Researcher: An arginine in a target loop sits at the centre of this site, met by both chains of an antibody Fv. The target is an HTH luxR-type domain-containing protein from Brevundimonas.

Target sequence: MRQTPPFPLPARALTHRQRQCLTLAAEGLTSARIGTALGLSPRTVDEHLADACNLLGVRTRIQAVARLTAALSDSPTPVSTPP

Starting Fv: VH: EVQLLESGGGLVQPGGSLRLSCAVSGITVSNYQMNWVRQAPGKGLEWIGIIYGNGRTDYATWAKGRFTISRDNSKNTVYLQMNSLRAEDTAVYYCARDNKGGYNLAAPGLWGQGTLVTVSS VL: DIQMTQSPSSVSASVGDRVTITCQSSPSVGEVVVSWYQQKPGKAPKLLIYEASKLQSGVPSRFSGSGSGTDFTLTISSLQPEDFATYYCGGLDSNNSPFTFGGGTKVEIK

The two are predicted to dock like this:
């Protein structure tokens, strides 16, 4: 069994859509407003944010925002592919 | 059609080790946050820990050091390694998937049926 | 880890009664995110309520959740025969990963 990295993966694991949603969430937008901005339902936005949380190894979007900010500061390498 | 099936429970002596499996079908397990929870006979629920899609784990403070959660994506299976077992570790052990699609995903939502671990001399 | 204090530990009730169960969290840095579970003997727990007040799919509308801050409530508006079970709250601080269950409330037939 191959062990996963001992620390959170960089934000490069996120898809383009996940990064878009999380970036707007970091700006304080609700799922409804993110949905309006991106042409997505609030449910679909919630799913993207949940997937981002899972990929960043956290349970909440507040924690995911913190991980995204830290990952961008530590690594300038672009990551996600669009869904 | 999503199923979580725990296995690997049984009788073990104090000080021993045991690895539990949670075989998952109907979903790709790494797309979800997966929990282990236990329940001693006649007692309440006790959260053990969680594994995320990126492989990070978090644990209840009491579980750190003795319990380790891991995942094998090729087998779509989550594991709980338990070491230095004591009588108080006797419990039914459940795996549970976090609820997905809520505003804050912070709750085990879909549960397996559990596997009994008995730690006895 | 936050602590979740659940009360009462048991309640004896009749079909048709309104049952109220409370859960109080220890102080937290972030918002407390609360869920409620039902467990029948020999069965795995079943999620009823998530995010304090949102009803899980397939759960009857007689179940409701409310509360904010540190104080949370599960209400069964009209107890049915199938509702005799043990109920648990569970939660976490939104800024923290560890989850914690309350001690449980056994709802018994009078």
């Amino acid at each position: 069994m191959r062990q996963t990295p001992p620390f959170p993966l960089p934000a490069r694991a996120l898809t383009h859509r996940q990064r878009q949603c999380l970036t707007l969430a970091a700006e304080g937008l609700t799922s409804a407003r993110i949905g309006t901005a991106l042409g997505l339902s609030p449910r679909t936005v919630d799913e993207h944010l949940a997937d981002a949380c899972n990929l960043l190894g956290v349970r909440t979007r507040i924690q995911a925002v913190a991980r995204l900010t830290a990952a961008l500061s530590d690594s300038p390498t672009p990551v996600s592919t669009p869904p | 059609e999503v199923q979580l099936l725990e296995s690997g429970g049984g009788l073990v002596q104090p000080g021993g080790s045991l690895r539990l499996s949670c075989a998952v079908s109907g979903i790709t397990v790494s797309n979800y946050q997966m929990n282990w929870v236990r329940q001693a006979p006649g007692k309440g629920l006790e959260w053990i820990g969680i594994i995320y899609g990126n492989g990070r784990t978090d644990y209840a403070t009491w579980a750190k050091g003795r319990f380790t959660i891991s995942r094998d994506n090729s087998k779509n299976t989550v594991y709980l390694q338990m070491n230095s077992l004591r009588a108080e570790d006797t419990a039914v052990y459940y795996c549970a998937r976090d609820n997905k699609g809520g505003y804050n995903l912070a709750a085990p939502g879909l549960w397996g049926q559990g596997t009994l671990v008995t730690v006895s001399s | 880890d936050i602590q979740m204090t659940q009360s009462p530990s048991s309640v004896s009730a009749s079909v048709g009664d309104r049952v109220t169960i409370t859960c109080q969290s220890s102080p937290s840095v972030g918002e407390v995110v609360v869920s409620w579970y039902q467990q029948k003997p020999g069965k795995a727990p079943k999620l009823l309520i998530y995010e304090a007040s949102k009803l899980q799919s397939g759960v009857p509308s007689r179940f409701s959740g409310s509360g904010s801050g540190t104080d949370f409530t599960l209400t069964i508006s009209s107890l049915q025969p199938e509702d005799f079970a043990t109920y648990y709250c569970g939660g976490l601080d939104s800024n923290n990963s560890p989850f914690t269950f309350g001690g449980g409330t056994k709802v018994e037939i009078k």

Modeller: That is Arg59. Target residues have no prefix, H: and L: mark the binder's heavy and light chains, and numbering is sequential along each chain. Every structure and outcome here comes from computation, not from an assay.

Researcher: L:Ser97 hydrogen-bonds to Arg59 through its backbone. What about L:serine 97 to arginine?

Modeller: The candidate is a poorer predicted binder than the start, which remains the incumbent. It has no reliable placement, though repulsion from Arg59 is a plausible cause.

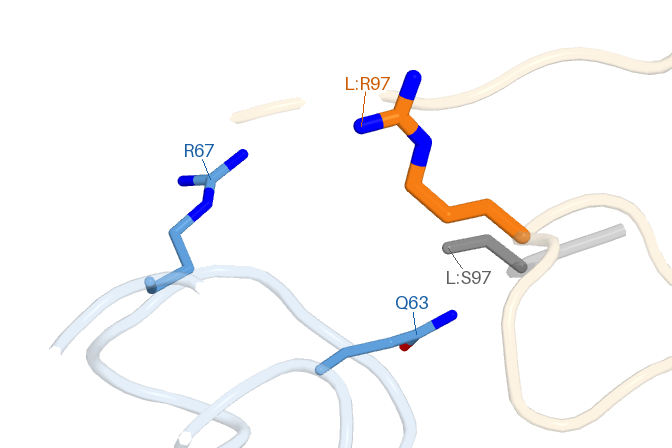
L:serine 97 to arginine, with the old side chain gray, the new one orange, and target Gln63 and Arg67 blue. These views use one predicted model apiece and draw its polar contacts as dashes; some don't hold up in repeat predictions, and the text doesn't count them.

Researcher: H:Asn54 rests against Leu55. How does H:asparagine 54 to threonine fare?

Modeller: It gives a poorer predicted binder. The new contacts are uncertain; a branched side chain may suit this loop less well.

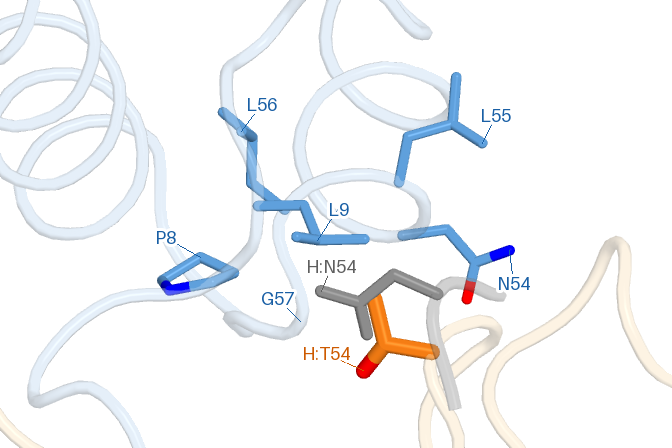
H:asparagine 54 to threonine, near target Asn54 and Leu55.

Researcher: And H:arginine 56 to leucine? The arginine hydrogen-bonds to the Gly57 backbone but lies near the positive Arg67.

Modeller: That is a poorer predicted binder, with no dependable pose. Losing the hydrogen bond may outweigh any relief from repulsion.

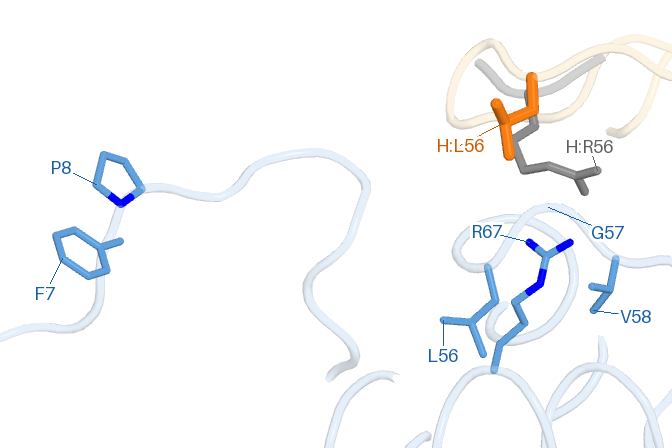
H:arginine 56 to leucine, near target Gly57 and Arg67.

Researcher: The H:Gly53 backbone hydrogen-bonds to target Asn54. What comes of H:glycine 53 to serine?

Modeller: A poorer predicted binder results. Its geometry is unresolved, but such a close backbone approach may leave no room for a side chain.

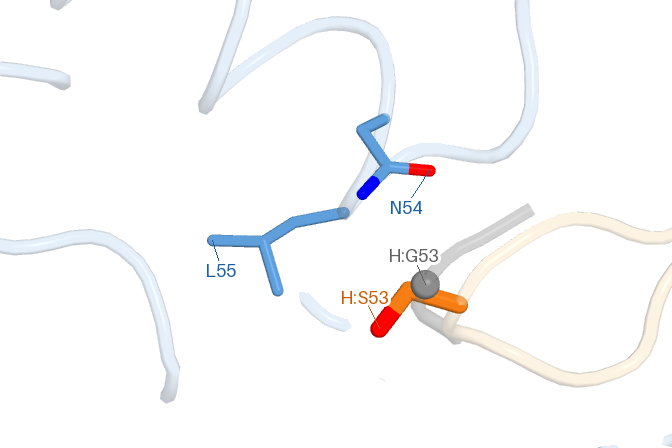
H:glycine 53 to serine, near target Asn54 and Leu55.

Researcher: Take H:tyrosine 52 to glutamate with H:leucine 105 to phenylalanine. The tyrosine lies across Gly57, Val58 and Arg59, while the leucine grazes Arg59.

Modeller: Together they make a poorer predicted binder that cannot be placed with confidence. Lost aromatic packing could explain it, but neither mutation is isolated.

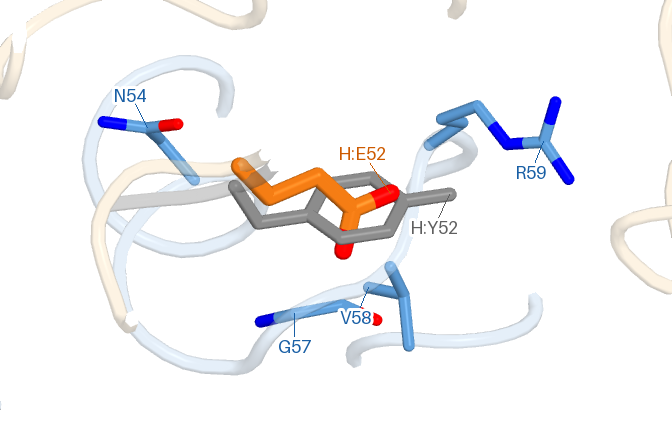
H:tyrosine 52 to glutamate, near target Gly57, Val58 and Arg59.

Researcher: L:Asn96 only brushes Gln63. What does L:asparagine 96 to leucine do?

Modeller: Predicted binding is about the same, so the incumbent stays. The leucine's backbone hydrogen-bonds to Gln63 while L:Ser97 loses its bond to Arg59, possibly an even trade.

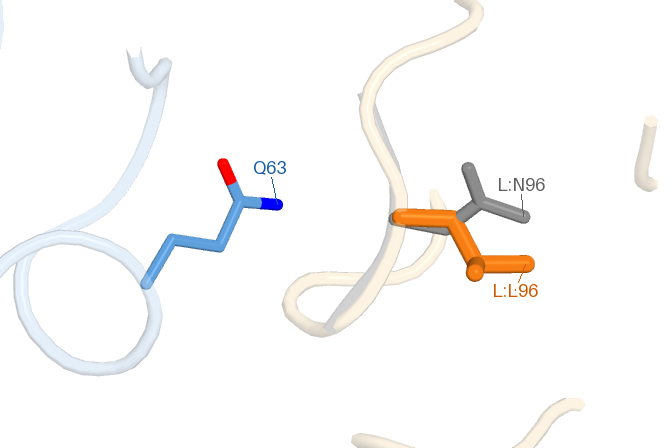
L:asparagine 96 to leucine, near target Gln63.

Researcher: And L:asparagine 96 to glycine, at that same position?

Modeller: This is a better predicted binder and becomes the incumbent. The glycine backbone and H:Tyr52 now hydrogen-bond to Arg59, which loses its hydrogen bond with H:Asn35, salt bridge with H:Asp98 and packing with L:Phe99. Glycine's flexibility may allow a different grip on the arginine.

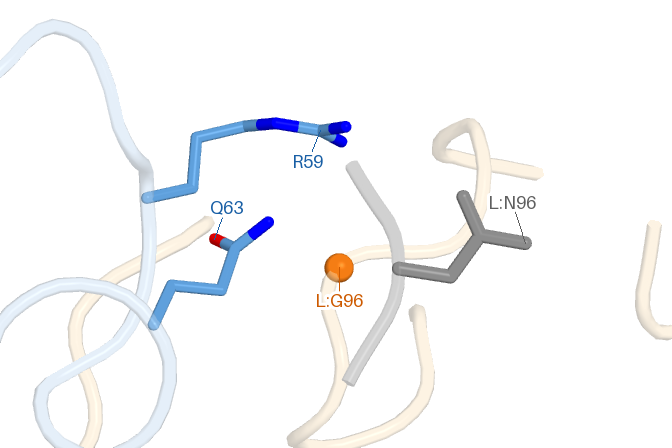
L:asparagine 96 to glycine, near target Arg59 and Gln63.

Researcher: L:Ser94 makes a backbone hydrogen bond to Thr60. What about L:serine 94 to tyrosine?

Modeller: Against the new incumbent, it is a poorer predicted binder. The bond persists and the ring adds packing on Ile62, so the contacts do not explain the result.

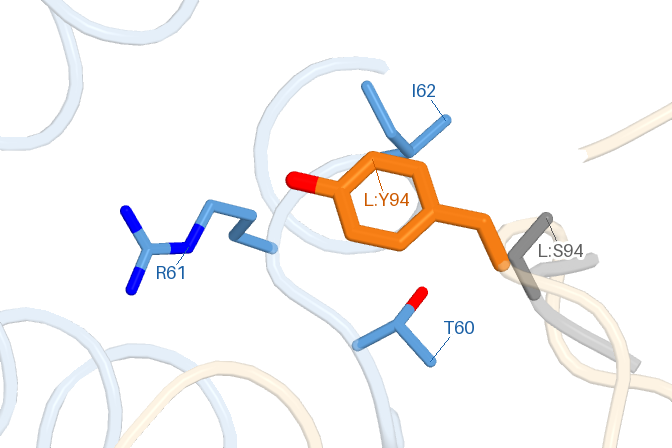
L:serine 94 to tyrosine, near target Thr60 and Ile62.

Researcher: In the incumbent, H:Leu105 leans on Ala50. How does H:leucine 105 to methionine compare?

Modeller: It yields a better predicted binder and is carried forward. Methionine makes only glancing contact with Arg59, which leaves the gain unexplained.

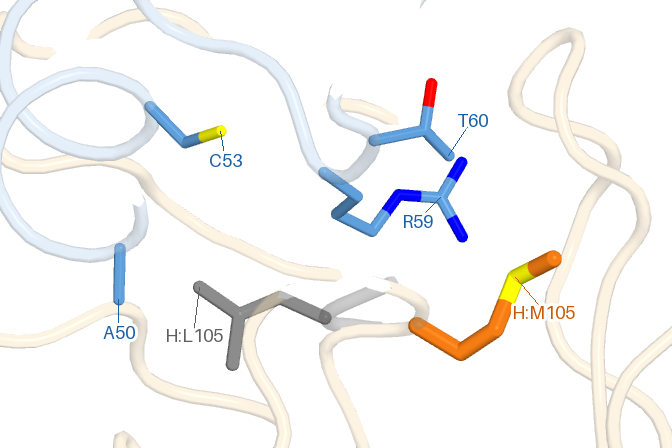
H:leucine 105 to methionine, near target Ala50 and Arg59.

Researcher: H:Gln33 packs against target Asn54 and hydrogen-bonds to the Val58 backbone. What follows from H:glutamine 33 to proline?

Modeller: The candidate takes over as a better predicted binder. Proline keeps the packing without the bond. Arg59 regains H:Asn35 and H:Asp98, giving up hydrogen bonds to H:Tyr52, L:Gly96 and L:Ser97. The H:Tyr103 backbone also bonds to Arg61, as it does in the starting design. A stiffer loop may favor this arrangement.

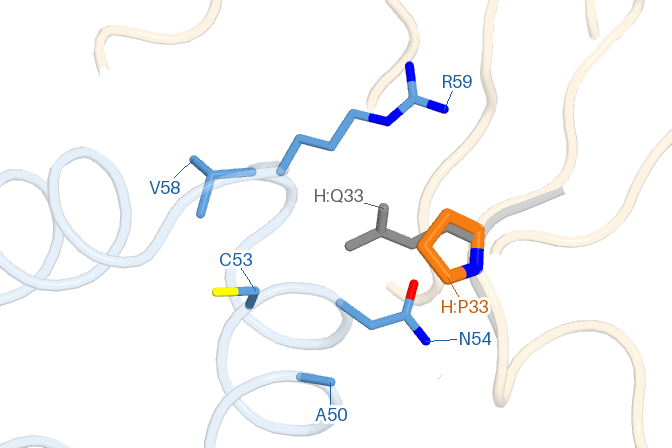
H:glutamine 33 to proline, near target Asn54, Val58 and Arg59.

Researcher: What about H:tyrosine 52 to arginine? The ring still covers Gly57, Val58 and Arg59.

Modeller: That is a far poorer predicted binder, and no trustworthy pose emerges. Since the glutamate candidate also loses ground, the site probably prefers a neutral ring to either charge.

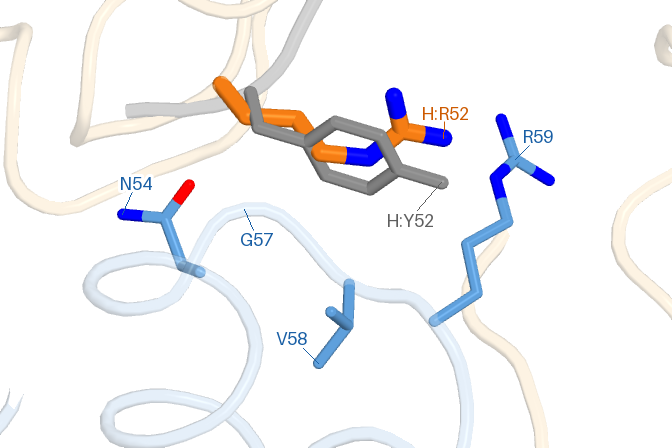
H:tyrosine 52 to arginine, near target Gly57, Val58 and Arg59.

Researcher: Consider H:tyrosine 103 to glutamine with H:glycine 109 to aspartate. The tyrosine meets Arg61 through packing and a backbone hydrogen bond; the glycine has no lasting target contact.

Modeller: The pair gives a better predicted binder, and both are kept. Glutamine preserves the Arg61 contacts, and aspartate has no steady target partner. H:Met105 settles against Thr60, while H:Ala106 loses a backbone bond to Arg59. The loop may sit more favorably, but neither mutation can be credited alone.

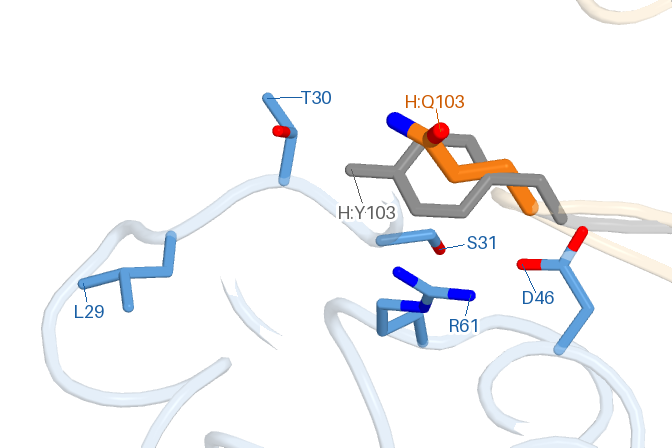
H:tyrosine 103 to glutamine, near target Asp46 and Arg61.

Researcher: H:Pro108 just reaches Arg59. And H:proline 108 to phenylalanine?

Modeller: It is a comparable predicted binder and is not kept. The ring likewise only skims Arg59. H:Arg56 gains packing on Phe7, and H:Asn104 packs against Thr60 and bonds to the Arg61 backbone. Lost packing of H:Met105 on Thr60 and L:Phe99 on Arg59 may cancel those gains.

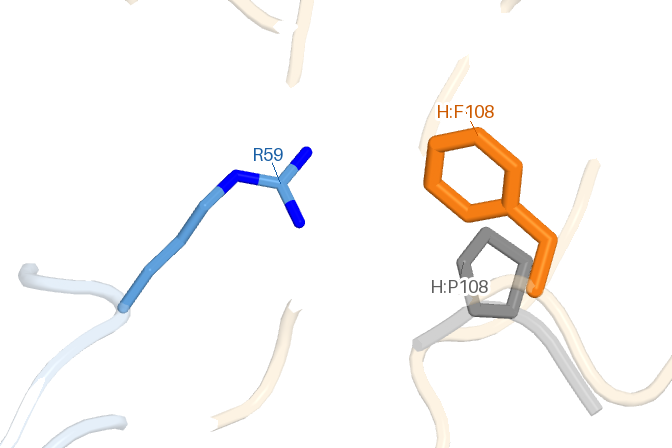
H:proline 108 to phenylalanine, near target Arg59.

Researcher: H:Ile50 sits against Arg59. What does H:isoleucine 50 to tryptophan give?

Modeller: A far poorer predicted binder. Tryptophan still packs there, but Arg59 loses its H:Asn35 hydrogen bond and L:Phe99 packing. The bulky ring probably crowds the arginine's pocket.

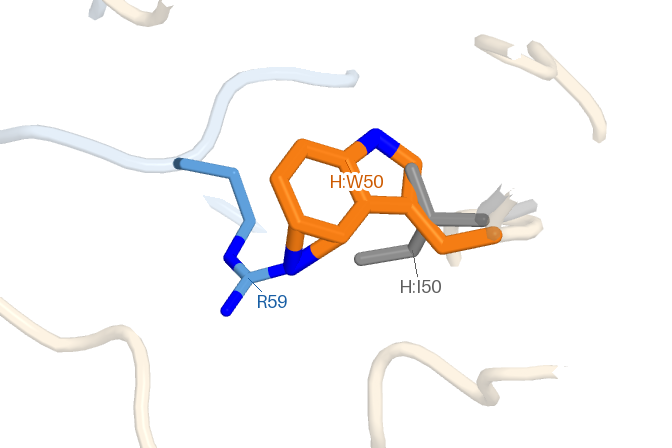
H:isoleucine 50 to tryptophan, near target Arg59.

Researcher: L:Val34 has no consistent target contact. How about L:valine 34 to leucine?

Modeller: Predicted binding hardly changes, and the incumbent stands. Leucine makes no steady contact either, and H:Met105 loses its Thr60 packing, apparently at little cost.

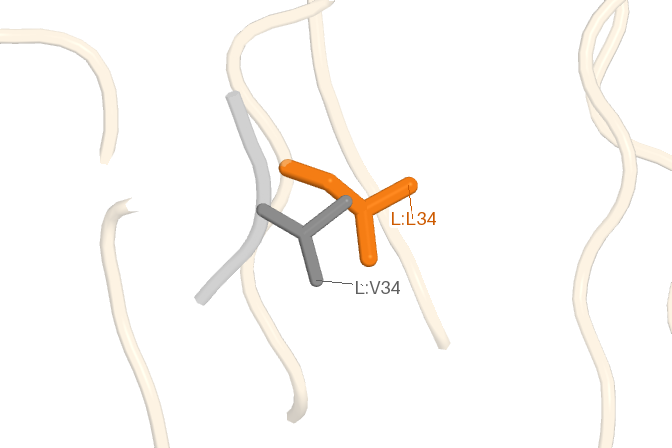
L:valine 34 to leucine, with no target residue close enough to draw.

Researcher: And L:valine 29 to aspartate, where the valine also lacks a stable target contact?

Modeller: It is a similar predicted binder, so valine stays. Aspartate does not engage the target, and its charge is probably too distant to matter.

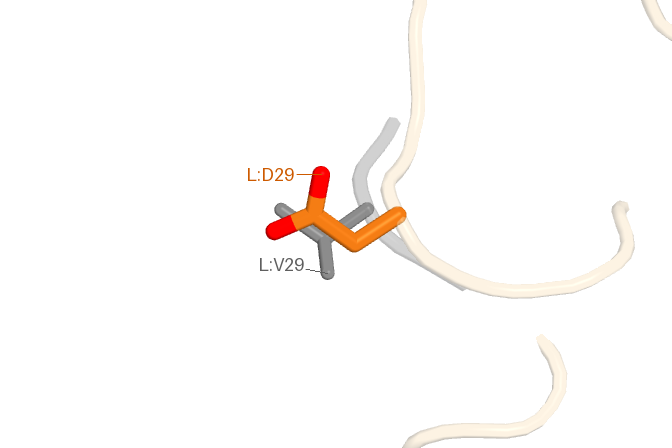
L:valine 29 to aspartate, with no target residue close enough to draw.

Researcher: Which design is best overall?

Modeller: The incumbent carrying L:Gly96, H:Met105, H:Pro33, H:Gln103 and H:Asp109. It is a far better predicted binder than the start, with a confidently modelled interface.

Final Fv: VH: EVQLLESGGGLVQPGGSLRLSCAVSGITVSNYPMNWVRQAPGKGLEWIGIIYGNGRTDYATWAKGRFTISRDNSKNTVYLQMNSLRAEDTAVYYCARDNKGGQNMAAPDLWGQGTLVTVSS VL: DIQMTQSPSSVSASVGDRVTITCQSSPSVGEVVVSWYQQKPGKAPKLLIYEASKLQSGVPSRFSGSGSGTDFTLTISSLQPEDFATYYCGGLDSNGSPFTFGGGTKVEIK

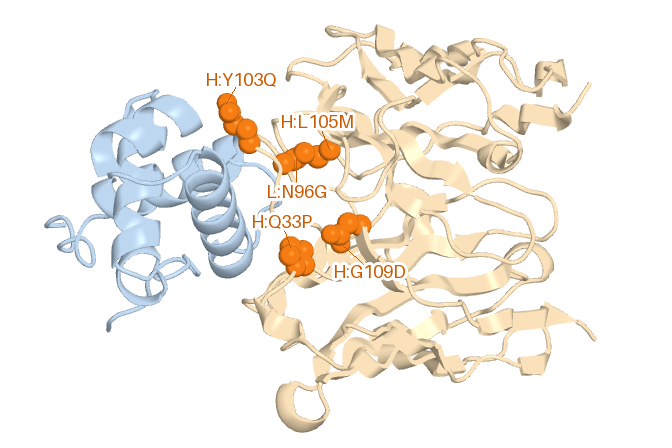
The final complex, with the target pale blue, the binder pale orange, and side chains that differ from the start as orange spheres.

Researcher: What does this target want from a binder?

Modeller: The predictions favor a fitted pocket for Arg59, with negative charge from H:Asp98, a hydrogen-bonding amide from H:Asn35, and packing from H:Ile50, L:Leu92, L:Phe99 and the H:Tyr52 ring. Nearby, the positive H:Lys100 pairs with Asp51, and H:Arg56 bonds to the Gly57 backbone.

Much of the rest relies on backbone hydrogen bonds: H:Ser30, H:Asn31 and H:Gly53 to target Asn54, H:Gln103 and H:Asn104 to Arg61, L:Ser94 to Thr60, and L:Asn95 to Gln63. Loop shape therefore seems important, which fits the predicted preference for glycine at L:96 and proline at H:33. Methionine is favored at H:105, while H:Gln103 and H:Asp109 are supported only as a pair.

The predictions also favor keeping H:Gly53, H:Asn54, H:Arg56, L:Ser94 and L:Ser97, though each faces only one alternative. Above all, they argue against crowding Arg59 with tryptophan at H:50 or replacing the H:Tyr52 ring with a positive charge.